# Designing an antibody Fv against a DUF1642 domain-containing protein

The target, a DUF1642 domain-containing protein from the Terrabacteria group: MRSKKEKLYTVEIPNPNDKYCMNALKRLPSGKIQLVLLHRSNTRYFKNEEYQLTESEIKQDFEWAWQFAKPVEEK

The starting Fv, with the heavy and light chains each numbered sequentially: VH: QVQLVQSGAEVKKPGASVKVSCKASGYTFTDLIIHWVRQAPGQGLEWMGETDIKFDYITYNEKFKGKATMTRDTSTSTAYMELSSLRSEDTAVYYCTIENRYILDSRYWGQGTLVTVSS VL: DIVMTQTPLSLSVTPGQPASISCRSSQSVVNSGGYTYLEWYLQKPGQSPKLLIYKVSNRASGVPDRFSGSGSGTDFTLKISRVEAEDVGVYYCFQETYNPPTFGQGTKLEIK

Co-folded model of the target and the binder:
């Protein structure tokens, strides 16, 4: 018996130094998680799977950022 | 239950302004991206701009810069679009539509607000 | 701006028969990350538009499986395998890969 949808989260952190930018966690093709700076004009990023991360992916190197994680839900 | 309720129809004279409201419920307001779309009578749909509520960041379609001003009030969960210097070609139904950045396939539309500009 | 061109602009279909609507973009609507934010909407008479398909081929919640989307690059298709009376309205494709997001001009579907 195999089933699963692993729960996914988006991590978005306001940038206190520039209100037009934010920090987000992104999965790289290698599988490593990177903190990236995005301009807010990139309004479609939240639809990209590379910004939808598992709890374990986030906590690997970015446990401090878990407090900003918001679950991604499907209907 | 997700719901978008827009302000009622308006009749305006050329040169006036109008402010259309869009009250959202059923989602956390700060999770929303709110878009404005217009539809002139008998015509298709045209994207006017959007507000990222969480970051208070607005992206306008260049066509509507200077014509439209988009704002939001988080205390009342309401987005606004003000149209200035109205002309007869601004006659249209104006829709607000949302998506929730954390809920896939979460697009909902308001009922539309008819703005009629006539002399 | 990216122009989205729908064909046909009007379609009259016998109930139970298939329908197909084409949407062509004036330039690629695939971004550098390989994502295509191409949607299909139905606006039934007297109603607000309603999402049918997102990201080219994903059906929105509650949309019957007789609706399917396909395509890539610049050419996209919405198919209805068996048209029903409730499918009457105007269908729009919509790209939001690049700003400004743009709609096609619409395809009116009627029952013959």
């Amino acid at each position: 018996m195999r089933s699963k949808k692993e729960k996914l989260y988006t991590v978005e952190i306001p940038n206190p130094n520039d209100k037009y930018c934010m920090n987000a966690l992104k999965r790289l093709p290698s599988g490593k998680i990177q903190l990236v700076l995005l301009h807010r004009s990139n309004t479609r990023y939240f639809k990209n799977e590379e910004y939808q991360l598992t709890e374990s992916e986030i906590k690997q190197d970015f446990e401090w950022a878990w407090q900003f994680a918001k679950p991604v839900e499907e209907k | 239950q997700v719901q978008l309720v827009q302000s009622g129809a308006e009749v305006k004279k050329p040169g006036a302004s109008v402010k259309v409201s869009c009250k959202a419920s059923g989602y956390t307001f700060t999770d929303l991206i709110i878009h404005w779309v217009r539809q002139a009578p008998g015509q298709g749909l045209e994207w006017m701009g959007e507000t990222d509520i969480k970051f208070d960041y607005i992206t306008y379609n260049e066509k509507f810069k200077g014509k439209a001003t988009m704002t939001r009030d988080t205390s009342t969960s309401t987005a606004y679009m003000e149209l200035s210097s109205l002309r007869s070609e601004d006659t249209a139904v104006y829709y607000c539509t949302i998506e929730n950045r954390y809920i896939l396939d979460s697009r909902y539309w308001g009922q539309g607000t008819l703005v009629t500009v006539s002399s | 701006d990216i122009v989205m061109t729908q064909t046909p602009l009007s379609l009259s279909v016998t109930p139970g028969q298939p329908a197909s609507i084409s949407c062509r973009s004036s330039q690629s609507v695939v971004n550098s990350g390989g994502y295509t934010y191409l949607e299909w909407y139905l606006q039934k008479p007297g109603q607000s538009p309603k999402l049918l398909i997102y990201k080219v081929s994903n059906r929105a919640s509650g949309v019957p499986d007789r609706f399917s989307g396909s395509g890539s690059g610049t050419d996209f298709t919405l198919k209805i395998s068996r048209v029903e009376a409730e499918d009457v309205g105007v269908y729009y494709c919509f790209q939001e890969t690049y700003n400004p997001p743009t709609f096609g001009q619409g395809t009116k579907l009627e029952i013959k």

All structures and binding outcomes described here are computed predictions, not measurements.

## Light CDR1 and heavy CDR2

What does light Tyr37→Arg do in CDR1?

It gives a better predicted binder and is carried forward. The tyrosine lies against target Arg44 and Lys47 and hydrogen-bonds to Asn48. Arginine keeps the Lys47 and Asn48 contacts, while heavy Leu104 gains contact with target Phe46 and light Tyr35 with target Glu49. Heavy Asp31 and Lys54 lose their salt bridges. A flexible hydrogen-bond donor may fit here better than a ring, though the contacts do not clearly explain the gain.

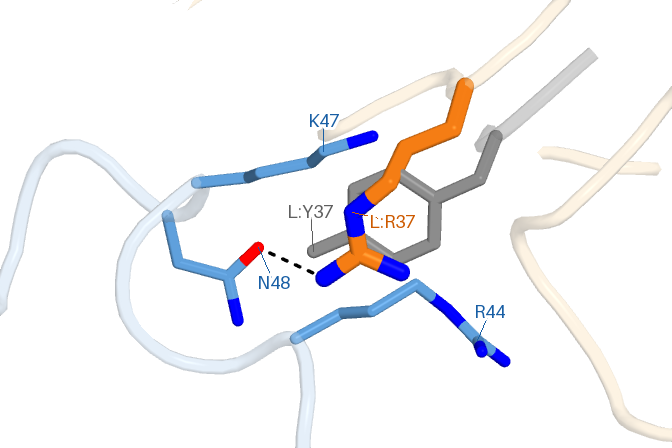
Light Tyr37→Arg beside target Arg44, Lys47 and Asn48, with the old side chain in gray, the new one in orange and target residues in blue. Throughout, dashed lines are the polar contacts of just the one model drawn; the text counts only contacts that most of the models share.

How does heavy Tyr57→Trp, in CDR2, compare?

By the model, this variant is about as likely to bind as the best design so far, which stays in place. Tyrosine rests on target Tyr20, His39, Arg40 and Ser41. The larger indole trades His39 and Ser41 for Cys21 and Met22 and hydrogen-bonds to the Lys19 backbone. Gains and losses nearby, including the loss of heavy Glu50's hydrogen bond to target Thr43, seem to cancel.

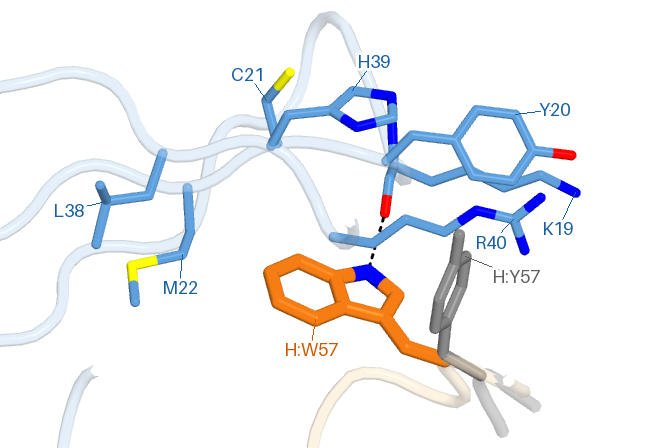
Heavy Tyr57→Trp with target Lys19 to Met22 and Leu38 to Arg40.

What comes of heavy Asp52→Thr in the same loop?

The substitution is computed to be favorable and joins light Arg37 in the best design so far. Either side chain only grazes target Thr43, so the differences lie elsewhere. Heavy Asp31 and Lys54 recover their salt bridges to target Lys70 and Glu12, and heavy Phe55 reaches target Met22, while heavy Tyr57 and Leu104 give up some contacts. Removing a charge that has no partner on the target may help the loop settle.

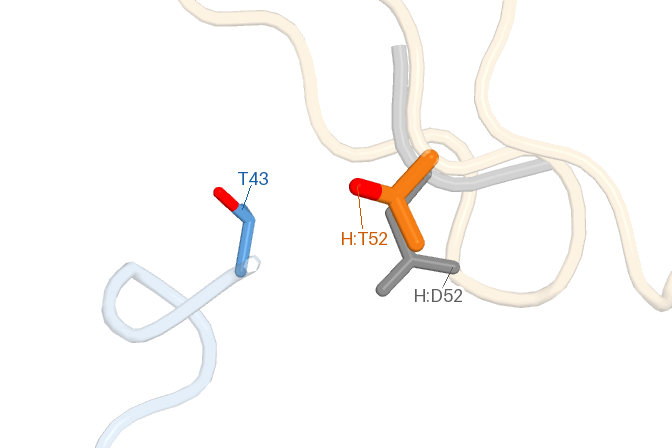
Heavy Asp52→Thr next to target Thr43.

## Around the target's charged residues

How does the design respond to light Glu96→Gly in CDR3?

It becomes a far poorer predicted binder. The glutamate lies along target Arg44 and forms salt bridges with it and Lys47. With glycine, the model finds no reliable arrangement of the complex, so new contacts cannot be described. The acid probably anchors the Fv to this basic patch.

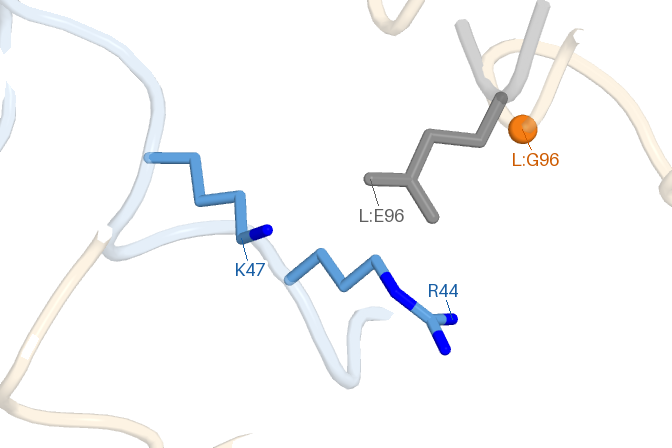
Light Glu96→Gly with target Arg44 and Lys47.

What is the effect of heavy Leu104→His in CDR3?

It is expected to reduce affinity. Like leucine, histidine touches target Val72 and Glu74 and pairs its backbone with that of Glu73. It also adds a hydrogen bond to Gln52, while the neighboring heavy Asp105 shifts its hydrogen bonding from target Lys75 to Glu74. The new polar contact apparently does not make up for replacing an aliphatic side chain beside Val72.

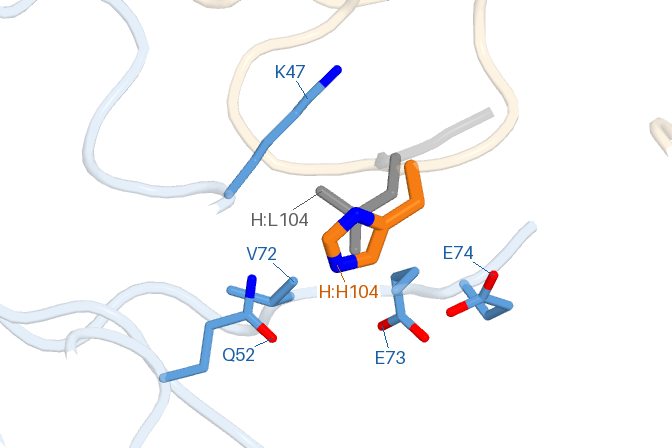
Heavy Leu104→His among target Gln52, Val72, Glu73 and Glu74.

And heavy Asp31→Leu, in CDR1?

The model makes this variant much less likely to bind. Aspartate forms a salt bridge with target Lys70, whereas leucine, similar in size but uncharged, hardly reaches it. Heavy Tyr102 picks up a contact with target Thr10. The likely cost is a lysine left facing a hydrophobic group in place of its counter-charge.

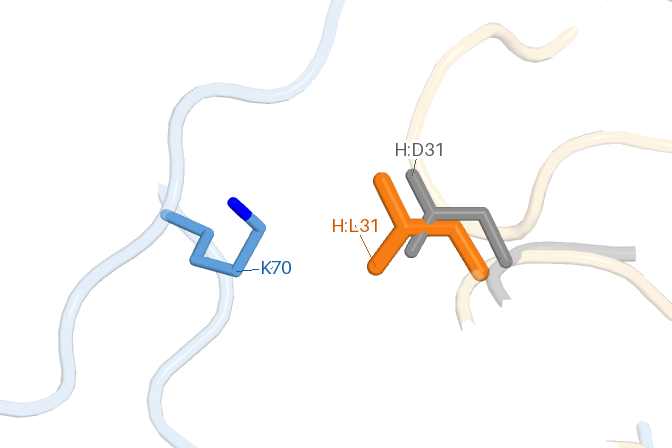
Heavy Asp31→Leu opposite target Lys70.

Where does light Gly33→Asn, in CDR1, leave the design?

Predicted binding is essentially unchanged, and glycine stays. It has no consistent contact with the target, while asparagine hydrogen-bonds to target Glu50. A bond at the edge of an interface often just replaces one to water, which could be why it adds so little.

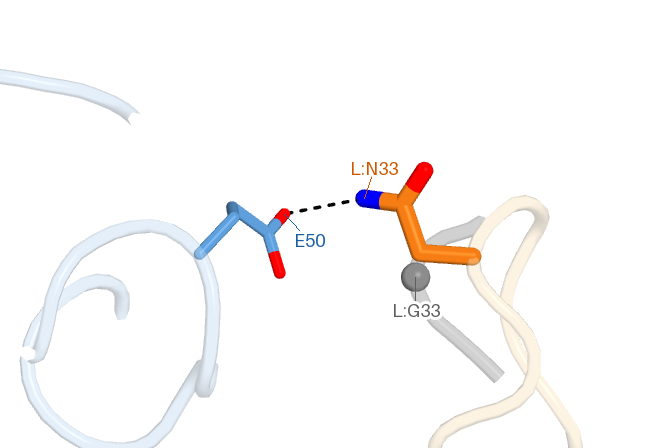
Light Gly33→Asn near target Glu50.

## The binder's aromatic side chains

What happens with heavy Tyr57→His?

The substitution is computed to be neutral and is not kept. Tyrosine now sits against target Arg40, Ser41 and Thr43, and the smaller histidine retains the Arg40 and Ser41 contacts. Since tryptophan also made little difference, this position seems to accept rings of quite different sizes.

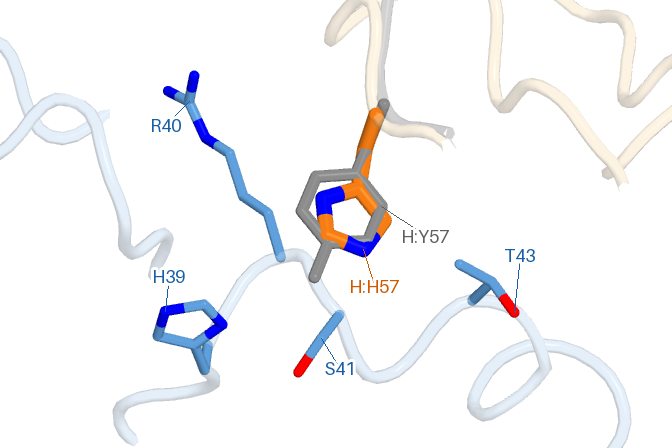
Heavy Tyr57→His with target His39, Arg40, Ser41 and Thr43.

How does heavy Tyr108→Phe, at the end of CDR3, fare?

This variant is about as good a predicted binder as the best design so far, so tyrosine remains. Removing the hydroxyl ends a hydrogen bond to target Lys75, and phenylalanine makes no lasting contact. That bond, to a flexible lysine at the end of the target chain, appears to be dispensable.

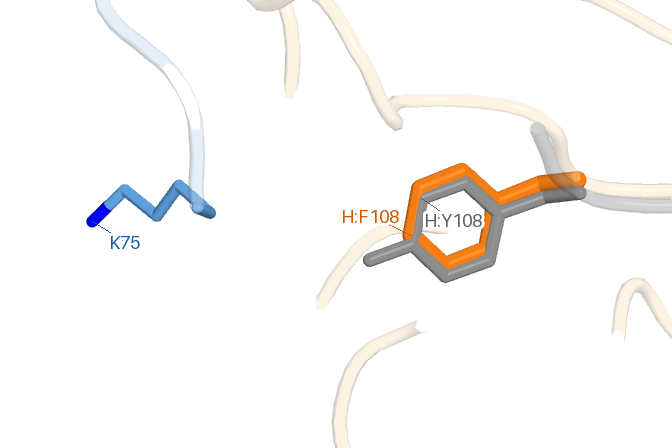
Heavy Tyr108→Phe beside target Lys75.

What about the same exchange earlier in the loop, heavy Tyr102→Phe?

Here it is expected to reduce affinity sharply. Both residues lean on target Lys70 and make a backbone hydrogen bond with Glu73, so the contacts do not explain the drop. The hydroxyl did bond to target Glu12 in the starting design, which hints at a polar role, but that bond is not seen in the best design so far.

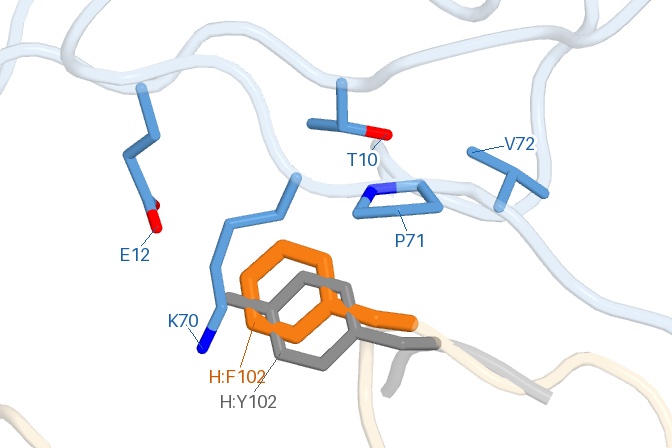
Heavy Tyr102→Phe with target Thr10, Glu12, Lys70, Pro71 and Val72.

What follows from light Tyr35→Gly in CDR1?

The design is less likely to bind, by the model. Tyrosine covers target Asn48, Glu49 and Glu50 and hydrogen-bonds to the Glu49 backbone. Glycine offers no stable contact in its place. A broad ring with a polar tip seems well suited to this polar stretch of the target.

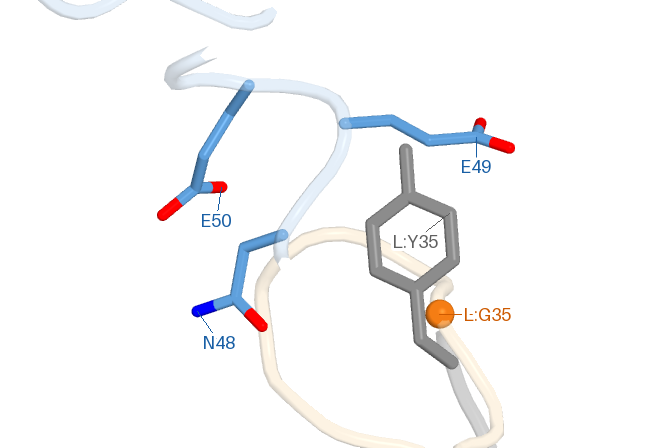
Light Tyr35→Gly with target Asn48, Glu49 and Glu50.

How does heavy Phe55→Ile play out in CDR2?

A poorer predicted binder results. Phenylalanine spans target Met22 and Arg40, but isoleucine touches only Arg40, and the adjacent heavy Lys54 loses its salt bridge to target Glu12. The shorter, branched side chain probably cannot cover the surface that the flat ring does.

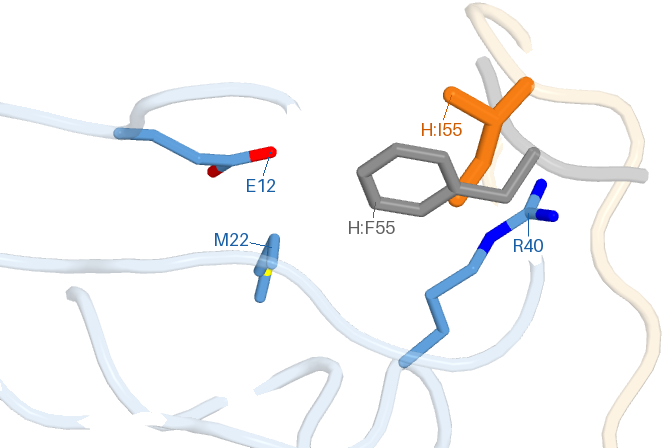
Heavy Phe55→Ile with target Glu12, Met22 and Arg40.

## Light CDR3 and the CDR2 loops

What does light Asn99→Glu bring to CDR3?

It is computed to be unfavorable, even though a hydrogen bond to target Arg44 becomes a salt bridge. Light Glu96 stops lying against Arg44, heavy Tyr57 leaves target Arg40, and light Tyr35 loses its bond to the target's Glu49 backbone. Arg44 already pairs with light Glu96 and heavy Glu50, so another acid may crowd the site with negative charge.

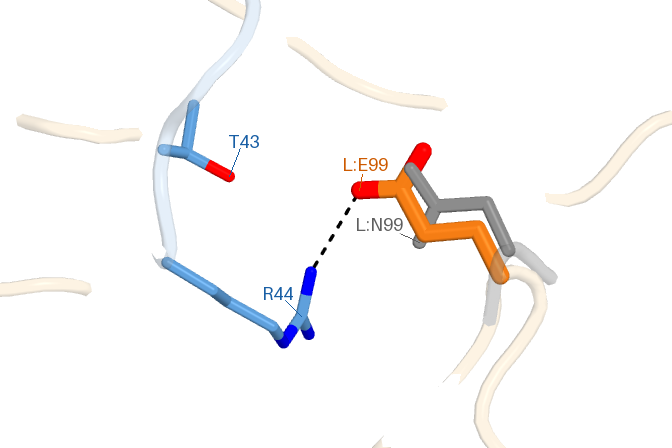
Light Asn99→Glu beside target Thr43 and Arg44.

What is predicted for light Lys55→Gly in CDR2?

The variant is far less likely to bind, by the model. Lysine forms a salt bridge with target Glu74, and with glycine the complex can no longer be modelled with confidence. This suggests that the charge pair helps hold the target's C-terminal tail against the Fv.

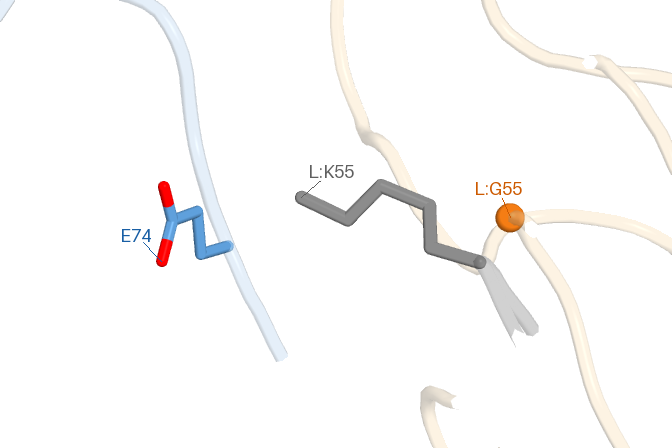
Light Lys55→Gly opposite target Glu74.

Back in heavy CDR2, how does Phe55→Leu turn out?

It is expected to reduce affinity. Leucine stays against target Arg40 and adds a hydrogen bond to it through its own backbone, but it misses Met22, as isoleucine did. Both aliphatic replacements lose that contact, which points to the reach of the aromatic ring as the useful feature.

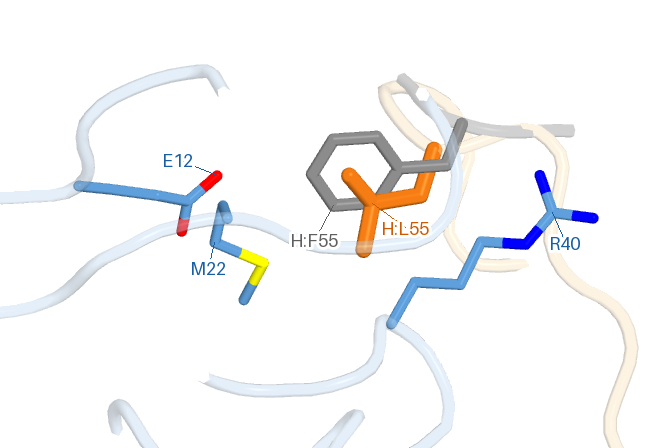
Heavy Phe55→Leu with target Glu12, Met22 and Arg40.

## The target's tail and the surface around Glu50

What does heavy Asp105→Phe do in CDR3?

This substitution is expected to enhance affinity, and it is carried forward with light Arg37 and heavy Thr52. Aspartate touches target Lys75 and hydrogen-bonds to its backbone, whereas phenylalanine lies against Glu74. Next door, heavy Leu104 exchanges its contact with target Glu74 for Phe46 and Glu73 and regains a backbone hydrogen bond with Lys75. The ring may seat the tail more snugly, and removing a negative charge near the target's glutamates could also help.

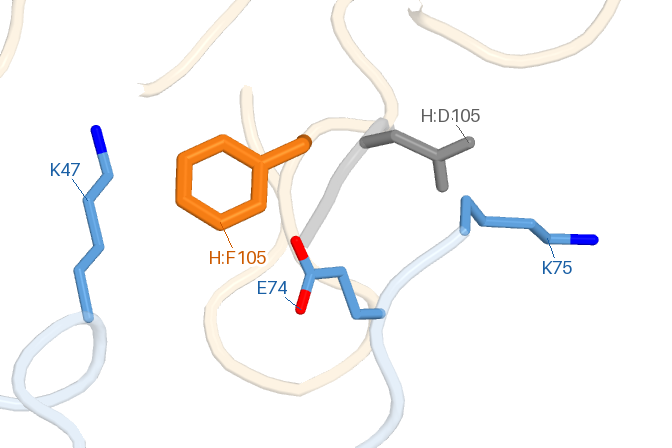
Heavy Asp105→Phe with target Lys47, Glu74 and Lys75.

With Phe105 in place, what is the outcome of heavy Leu104→Tyr?

Predicted binding is much poorer. Leucine fits among target Phe46, Val72 and Glu73, with backbone hydrogen bonds to Glu73 and Lys75. Tyrosine touches Gln52 and Val72, and its backbone pairs with Val72 instead. Despite new contacts elsewhere, heavy Tyr102, heavy Ile103 and light Tyr54 all lose interactions with the tail. Histidine also reached toward Gln52 and fared worse than leucine, so rings seem ill suited here, and the bulkier one appears to push the tail out of register.

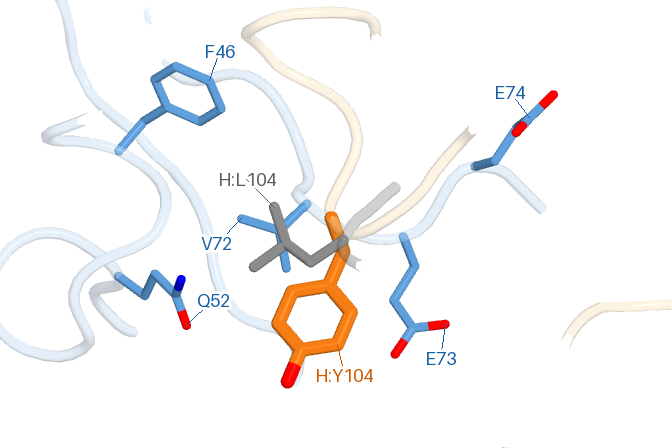
Heavy Leu104→Tyr among target Phe46, Gln52, Val72, Glu73 and Glu74.

How does light Gly33→Asp compare in CDR1?

By the model, the chance of binding hardly moves, and glycine is retained. Where glycine makes no regular contact, aspartate brings a negative charge close to target Glu50, and light Tyr35 loses some contact with target Glu49. Neither this apparent repulsion nor asparagine's hydrogen bond matters much, presumably because the position is exposed to water.

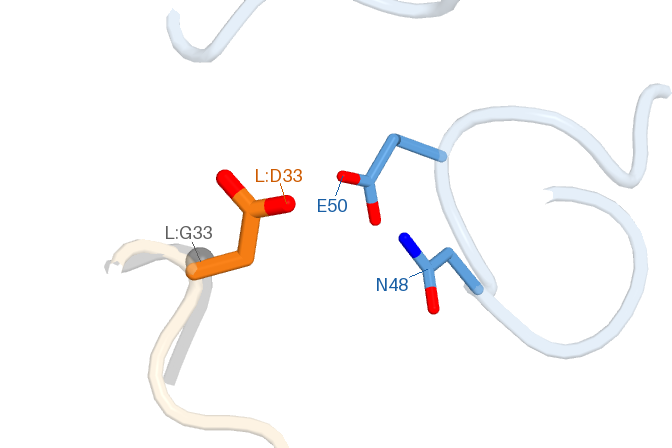
Light Gly33→Asp near target Asn48 and Glu50.

## The interface as a whole

The best design overall carries light Tyr37→Arg and heavy Asp52→Thr/Asp105→Phe. It is a far better predicted binder than the starting Fv, and its interface is modelled with confidence.

Its sequence is: VH: QVQLVQSGAEVKKPGASVKVSCKASGYTFTDLIIHWVRQAPGQGLEWMGETTIKFDYITYNEKFKGKATMTRDTSTSTAYMELSSLRSEDTAVYYCTIENRYILFSRYWGQGTLVTVSS VL: DIVMTQTPLSLSVTPGQPASISCRSSQSVVNSGGYTRLEWYLQKPGQSPKLLIYKVSNRASGVPDRFSGSGSGTDFTLKISRVEAEDVGVYYCFQETYNPPTFGQGTKLEIK

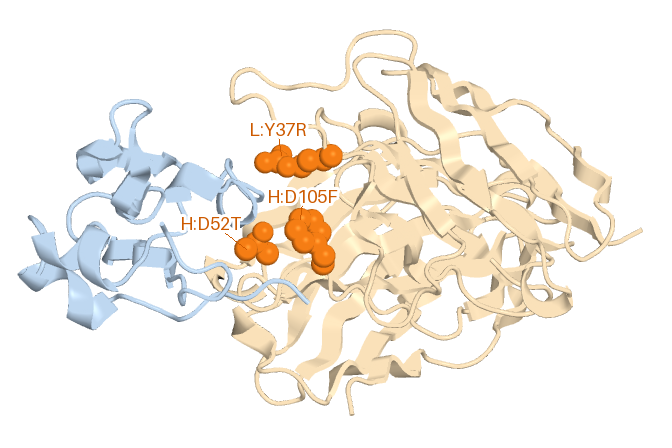
The final complex, with the target in pale blue, the binder in pale orange and the side chains that differ from the start as orange spheres.

What does this target want from a binder?

The predictions favor opposite charges at particular sites: light Glu96 for target Arg44 and Lys47, heavy Asp31 for target Lys70, and light Lys55 for target Glu74. Along the target's tail, they favor a heavy CDR3 that pairs backbone to backbone, with tyrosine at 102, leucine at 104 and phenylalanine at 105. Aromatic rings are preferred at heavy 55, across target Met22 and Arg40, and at light 35, over target Asn48 to Glu50. Arginine suits light 37 beside target Asn48, and neutral threonine suits heavy 52. Heavy 57, heavy 108 and light 33 tolerate the substitutions tried.

The predictions weigh against removing those charge partners, dropping the hydroxyl of heavy Tyr102, putting histidine or tyrosine at heavy 104, or giving up the rings at heavy 55 and light 35. They also disfavor an extra acid at light 99, where neutral asparagine is the better modelled partner for target Arg44.